The target was a DUF961 family protein from Bacillota, possibly a single domain of it: MAKVMKIIPDINKTFGDLMYLGKEDRFLYVDGKKGETPTGAIYKLASSIQGGEVSVYIEGTPKEFGFMSKVSVKDVEITHRAQVSGNFANVITAINAVDIVSVDKNSSNQGNQAPGAK

The starting binder was a nanobody (VHH): QVQLQESGGGLVQAGGSLRLSCAASGSKFVIEASGWYRQAPGKQREFVAISNDDITAYAGSVKGRFTISRDNAKNTVYLQMNSLEPEDTAVYYCNVKIGGENYWGQGTQVTVSA

Computed backbone of the complex, before any changes:
Amino acid sequence: MAKVMKIIPDINKTFGDLMYLGKEDRFLYVDGKKGETPTGAIYKLASSIQGGEVSVYIEGTPKEFGFMSKVSVKDVEITHRAQVSGNFANVITAINAVDIVSVDKNSSNQGNQAPGAK
Amino acid sequence: QVQLQESGGGLVQAGGSLRLSCAASGSKFVIEASGWYRQAPGKQREFVAISNDDITAYAGSVKGRFTISRDNAKNTVYLQMNSLEPEDTAVYYCNVKIGGENYWGQGTQVTVSA
Repeated sequence: MAKVMKIIPDINKTFGDLMYLGKEDRFLYVDGKKGETPTGAIYKLASSIQGGEVSVYIEGTPKEFGFMSKVSVKDVEITHRAQVSGNFANVITAINAVDIVSVDKNSSNQGNQAPGAK
Repeated sequence: QVQLQESGGGLVQAGGSLRLSCAASGSKFVIEASGWYRQAPGKQREFVAISNDDITAYAGSVKGRFTISRDNAKNTVYLQMNSLEPEDTAVYYCNVKIGGENYWGQGTQVTVSA
């Protein structure tokens, strides 16, 4: 049995700043029929460190963001597995997170303190 | 009000170059982010390039061949496209983010012949 190693990366060092480019909704299929509501989404994000688009899967009701808004992802898990095709093996990288949120202006720099926060 | 004027598209042979421009007209403003997308016939719009102060990123299919840039004094965004391939044929759209709002150009056709 092949062991799938789970990697918990330093998110900032791996991806840097992220910009929202869009998403692809994912649906559960039951008896070959597509469910009526999406069960997750693959978020397409521009990464400053990677210099390109990264795809991050997040389970749950998809969130909407402004195009080209800054976002961050939470609790990232990366896995790699071999995909064998004939005499060749390719590495498939899967990036999963538990949440994605907007990176609004530096609200803490406005001198505000939320009740019960800090 | 922000208006975008795209230019620089056209017909070019494979291996050639084009420089797309996207001029934002209006009073003083700051472009917070800019990008280029393209849409080929029968395909969905796809990411080409995006940039802000912190991020510069390209689609894998154009990385190393295309360069996004801008001239803040002229409020103009550029896409330098080198080593063009027939697969680059599409309508190219610029996008800019100003005051938290996204503005899209009308699109400019790029056709790359073999």

Residues are numbered sequentially along each chain, not by an antibody scheme. No affinity was measured, so every structure and outcome here is a computed prediction.

The site combined strand residues of the target, including M19, L21, A46 and G51 to E53, with loops carrying D17, S48 and F67 to K70. The nanobody's CDR2 lay across the region around M19, while its CDR3 met F67 and M68. The binder's framework took part too, with Y37 and W104 against target F67, and F47 against target L21 and E53. Each mutant was made from, and compared with, the best design so far, called the working design.

D54Y replaced a CDR2 aspartate that formed a salt bridge with target K70 but also rested against the like-charged target D17. The calculation was essentially indifferent, and the starting sequence stayed. The tyrosine only grazed target D17 and S48. Losing an attraction and a repulsion together may have roughly cancelled out.

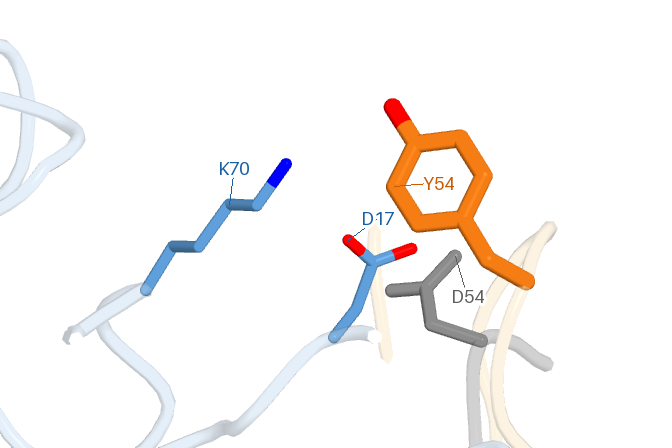
D54Y near target D17 and K70, with the old side chain in gray, the new one in orange and target residues in blue. In every panel, a dashed line is a polar contact in that particular model; some don't hold up in repeat predictions, and the text doesn't count them.

Y58Q+N102F altered both ends of the interface. Y58 in CDR2 shared a main-chain hydrogen bond with target G51, while N102 in CDR3 lay against target F67 and hydrogen-bonded to its backbone. The pair was expected to hurt badly and was dropped. The mutant could not be placed reliably on the target. Phenylalanine has no side-chain hydrogen-bonding group, which makes N102F a plausible culprit, though neither mutation was tested alone.

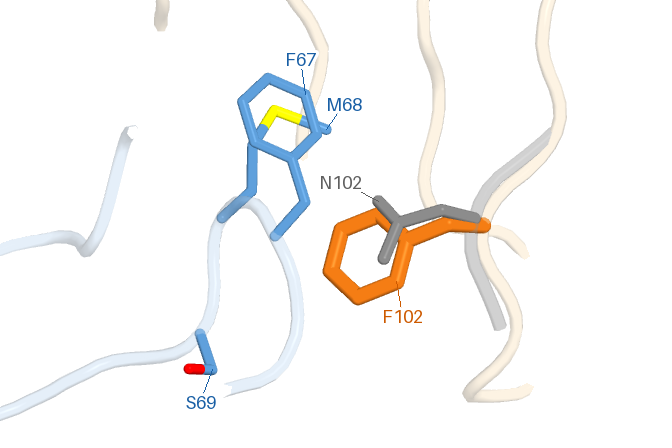
N102F laid onto the earlier pose, beside target F67, M68 and S69.

N52D+A57S changed CDR2 residues that touched target M19 and target G51 and G52, respectively. This was a predicted loss, and the working design stood. The mutant's position was too uncertain for contacts to be read. A new negative charge beside a methionine, with target D17 nearby, could have been costly, as could a hydroxyl in the close fit against the glycines.

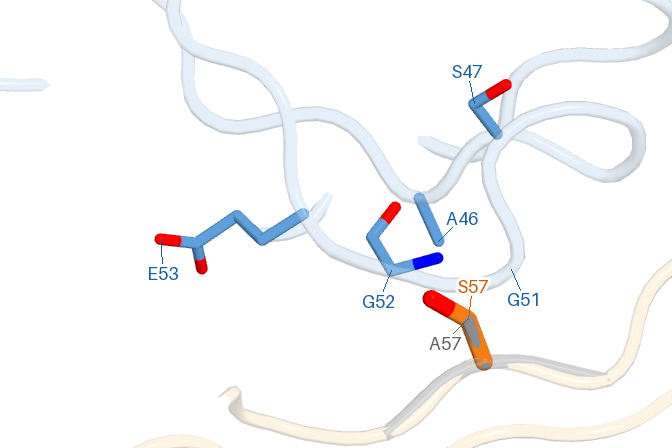
A57S laid onto the earlier pose, with target A46, S47, G51, G52 and E53.

In D53G+I55T, also in CDR2, the aspartate had no lasting contact, whereas the isoleucine nestled among target D17, L18, M19, A46 and S48. The calculation strongly disfavored the combination, which was discarded. No dependable binding mode emerged. Threonine would offer that patch less hydrophobic surface, and glycine might loosen the loop, but their effects could not be separated.

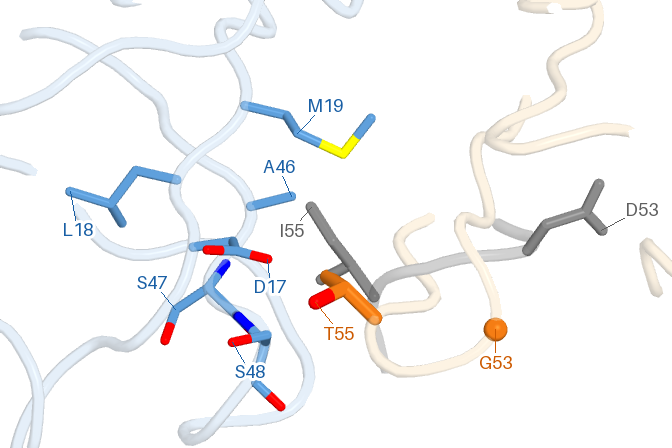
I55T and D53G, with target D17, L18, M19, A46, S47 and S48.

I50Y acted on a CDR2 side chain that lay against both target M19 and M68. It was computed to be highly unfavorable, so isoleucine stayed. The model no longer settled on a clear complex. A large ring tipped with a hydroxyl was probably a poor fit for the nonpolar space between the methionines.

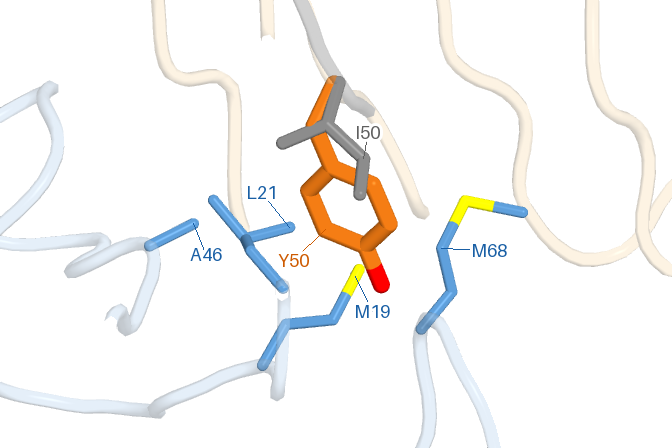
I50Y laid onto the earlier pose, among target M19, L21, A46 and M68.

K97R kept the charge of a CDR3 lysine that leaned on target M68 and hydrogen-bonded to its backbone. Predicted binding hardly moved, and the mutation was not taken up. The arginine bonded to the backbone of target F67 instead, touched M68 and S69, and formed a salt bridge with target D104, while binder I55 lost contact with target A46. The new salt bridge brought no evident net benefit, perhaps because exposed ion pairs compete with water.

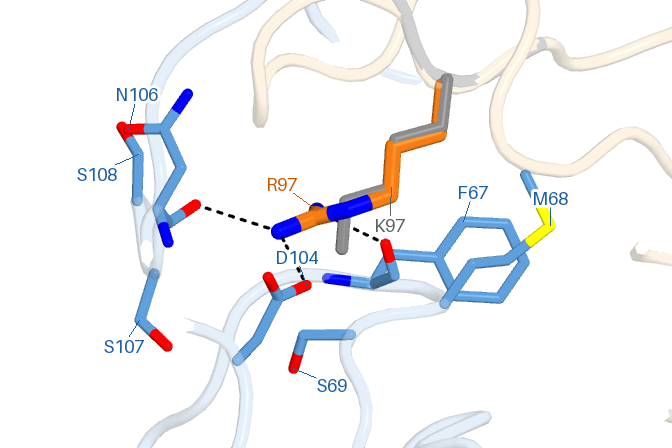
K97R with the old binder laid onto the new pose, near target F67, M68, S69 and D104.

G100S added a small side chain at a CDR3 position with no persistent target contact. It was expected to help, and this mutant became the working design. The serine made no steady contact either, and binder K97 lost its hydrogen bond to the target M68 backbone, so the contacts did not explain the gain. Replacing glycine may have restrained the loop.

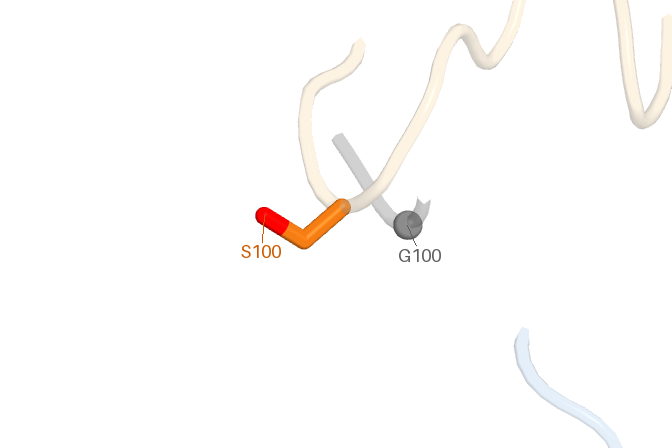
G100S, with no target residue close enough to be drawn.

I50L moved the branch point of a side chain that now touched target M19, L21 and M68. The result was a large predicted loss, and the mutation was rejected. The mutant had no trustworthy placement. Leucine matches isoleucine in size and is similarly hydrophobic, so the position seemed to depend on shape, or on the preference of a β-branched residue for an extended backbone.

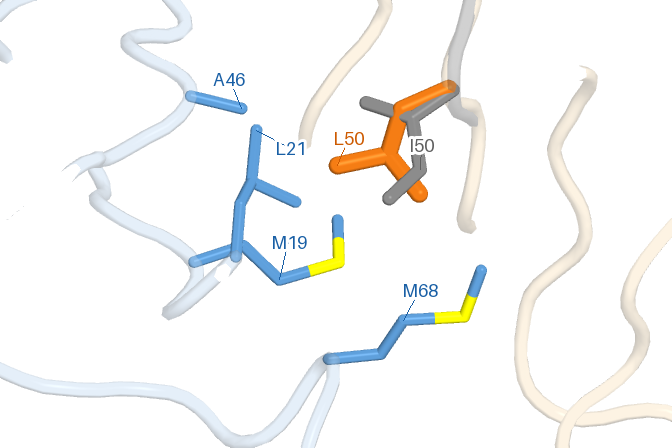
I50L laid onto the earlier pose, among target M19, L21, A46 and M68.

G35E put an acid in place of a CDR1 glycine that just brushed target M68. It was strongly disfavored by the calculation and left behind. How the mutant would sit remained unresolved. Glycine probably left room for the methionine, whereas glutamate would crowd it and bury a charge in nonpolar surroundings.

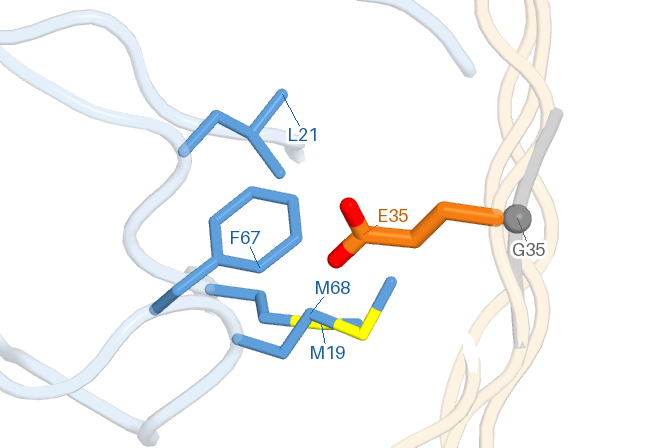
G35E laid onto the earlier pose, facing target M19, L21, F67 and M68.

D54E+I55H lengthened the acid that paired with target K70 close to D17, and replaced the isoleucine touching target D17, L18, M19, A46 and S48. Together they were expected to hurt severely, and neither was kept. No convincing complex was found. Histidine may have been too polar for this patch, although the longer acid could also have disturbed the neighboring charges.

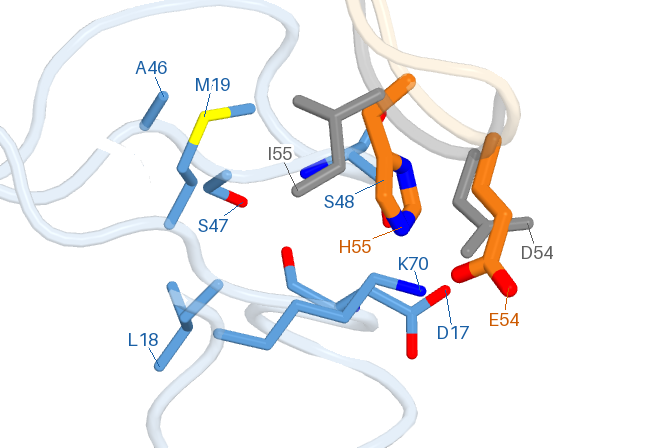
I55H and D54E laid onto the earlier pose, with target D17, L18, M19, A46, S48 and K70.

V30I+N52W combined a CDR1 position that had no regular contact with the CDR2 asparagine resting on target M19. The calculation favored this mutant, and both mutations entered the working design. I30 still made no steady contact, but W52 spread over target D17, M19, A46 and S48. The binder loop rearranged its contacts: I55 let go of target D17 and L18, D54 was no longer close to D17, and D53 now lay near D17 and formed a salt bridge with target K70. The broad indole was the likelier source of the gain, though this pair alone could not establish that.

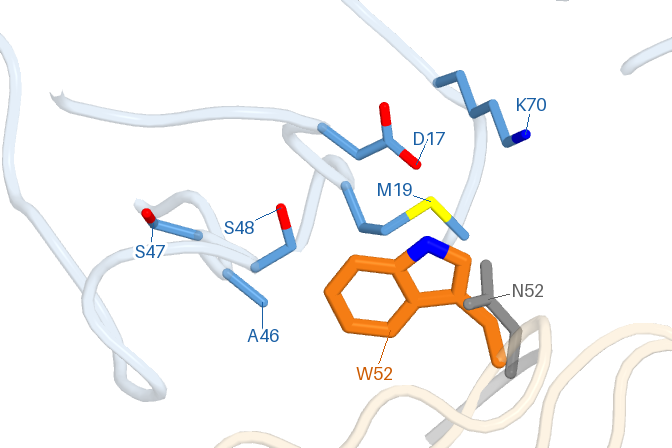
N52W with the old binder laid onto the new pose, against target D17, M19, A46, S47, S48 and K70.

A33F enlarged a CDR1 alanine that sat against target M68. This was computed to be very unfavorable, and alanine was retained. The mutant's docking was uncertain. As at binder position 35, there was probably little spare room beside the methionine, here even for a hydrophobic group.

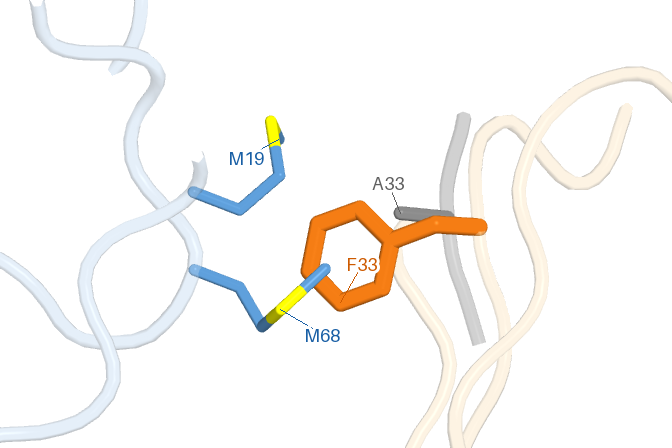
A33F beside target M19 and M68.

W52F trimmed the ring that covered target D17, M19, A46 and S48. A large loss was predicted, so the working design kept tryptophan. Phenylalanine still reached M19 and S48 but no longer D17 or A46. This single mutation showed that an aromatic ring as such was not enough, and suggested that the indole's extent mattered.

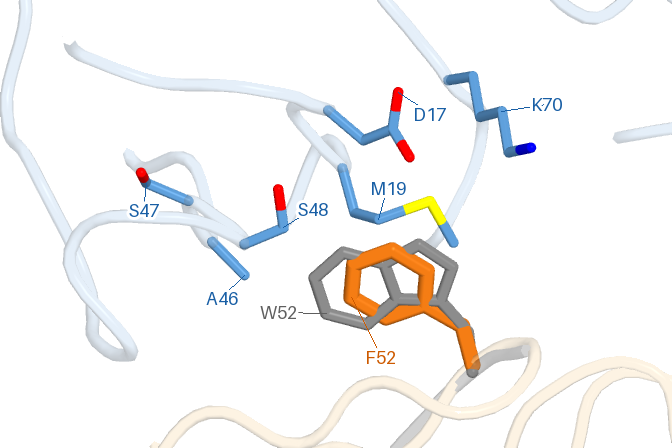
W52F with target D17, M19, A46, S47, S48 and K70.

I50F+S100R changed the isoleucine against target M19 and M68, along with the CDR3 serine, which by now lightly touched target N106 and S108. The pair was heavily disfavored by the calculation and set aside. F50 met target L21, A46 and M68 but not M19, and R100 lay against target N106. Elsewhere, binder Y37 bonded to the target L21 backbone, I55 reached target G51, A57 exchanged target G51 for E53, and D53 left target D17 and K70. The ring may have pushed the binder out of register, consistent with the other substitutions at position 50, although S100R could have contributed.

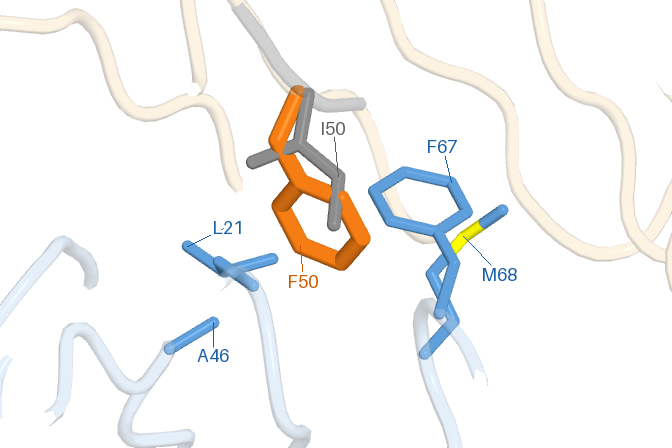
I50F with the old binder laid onto the new pose, near target L21, A46, F67 and M68.

I55F+N95S replaced the CDR2 isoleucine, now touching just target S48, and a CDR3 asparagine that lay against target F67 and M68. This was a predicted gain, and both mutations were carried forward. F55 contacted target D17 as well as S48, and binder W52 extended its reach to target S47, while S95 only skimmed F67 and M68. The added ring may have improved CDR2 packing, or the smaller serine may have eased crowding; the credit could not be assigned.

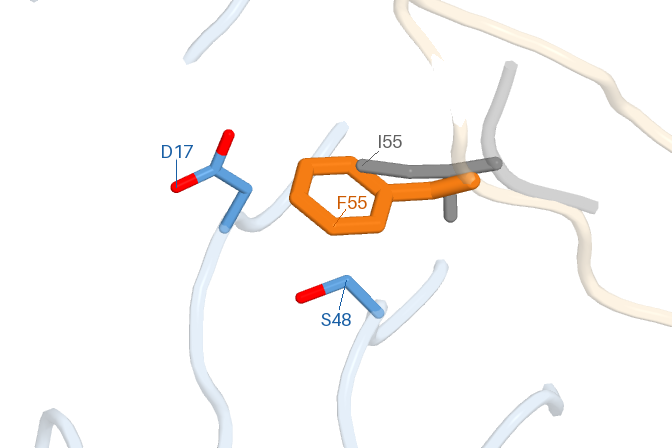
I55F beside target D17 and S48.

E101H exchanged a CDR3 glutamate that rested on target Q110. It was expected neither to help nor to hurt appreciably, and glutamate stayed. Histidine hydrogen-bonded to Q110 and also touched target G111, while the backbones of binder S100 and N102 gained bonds to target S108, Q110 and N112. This polar stretch near the target's C-terminus may be flexible, so ordering it could cost as much as the bonds returned.

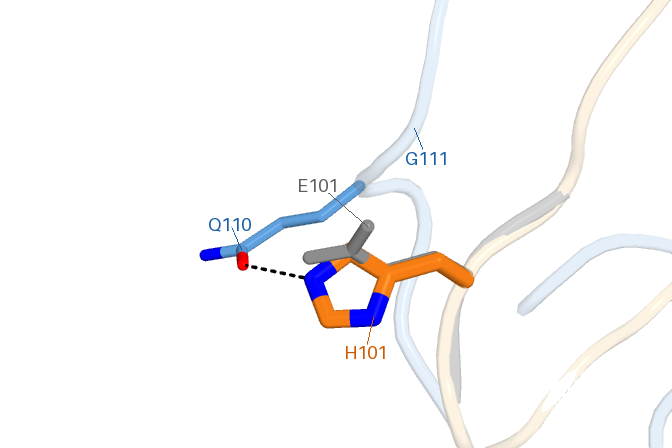
E101H with target Q110 and G111.

Y58R changed the CDR2 residue whose main chain bonded to that of target G51. The computed effect was about neutral, leaving the working design unchanged. Arginine preserved that bond, which needs no particular side chain. Binder K97 regained its hydrogen bond to the target M68 backbone, while binder K63 lost one to the target Q50 backbone. This tolerance cast further suspicion on N102F in Y58Q+N102F, though glutamine and arginine need not behave alike.

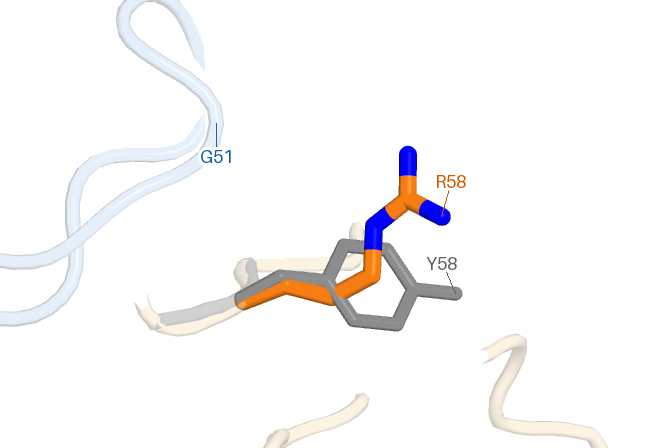
Y58R with the old binder laid onto the new pose, next to target G51.

The best design overall carried V30I+N52W+I55F+N95S+G100S. It was strongly favored over the start by the calculation, and its interface was predicted with confidence.

Its sequence was: QVQLQESGGGLVQAGGSLRLSCAASGSKFIIEASGWYRQAPGKQREFVAISWDDFTAYAGSVKGRFTISRDNAKNTVYLQMNSLEPEDTAVYYCSVKIGSENYWGQGTQVTVSA

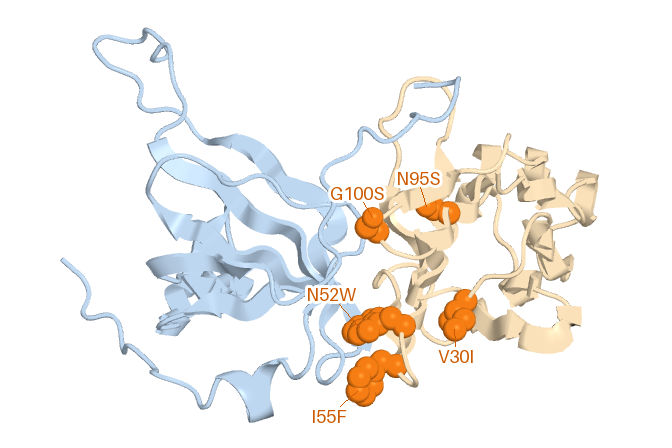
The final complex, with the target in pale blue, the binder in pale orange and side chains that differ from the start as orange spheres.

For this target, the predictions favored closely fitted nonpolar packing around M19, F67 and M68. The clearest preferences were isoleucine at binder position 50, between the methionines, and tryptophan at 52, spanning target D17, M19 and A46 to S48. Phenylalanine at 55 and serine at 95 were favored as a pair, and serine was preferred to glycine at 100 for reasons the contacts did not reveal. Binder positions 33 and 35 seemed to need small residues beside target M68. Binder N102 at the target F67 backbone and A57 against the target glycines looked worth preserving, though neither was changed alone. Framework Y37, F47 and W104 completed the interface but went untested, and binder position 58 appeared to work mainly through its backbone.

The predictions argued against reshaping binder position 50, trimming W52 to phenylalanine, and placing bulk or charge beside target M68 at positions 33 and 35. More tentatively, they disfavored polar residues at 55. Extra salt bridges or hydrogen bonds from 97 and 101 at the rim brought no clear predicted benefit.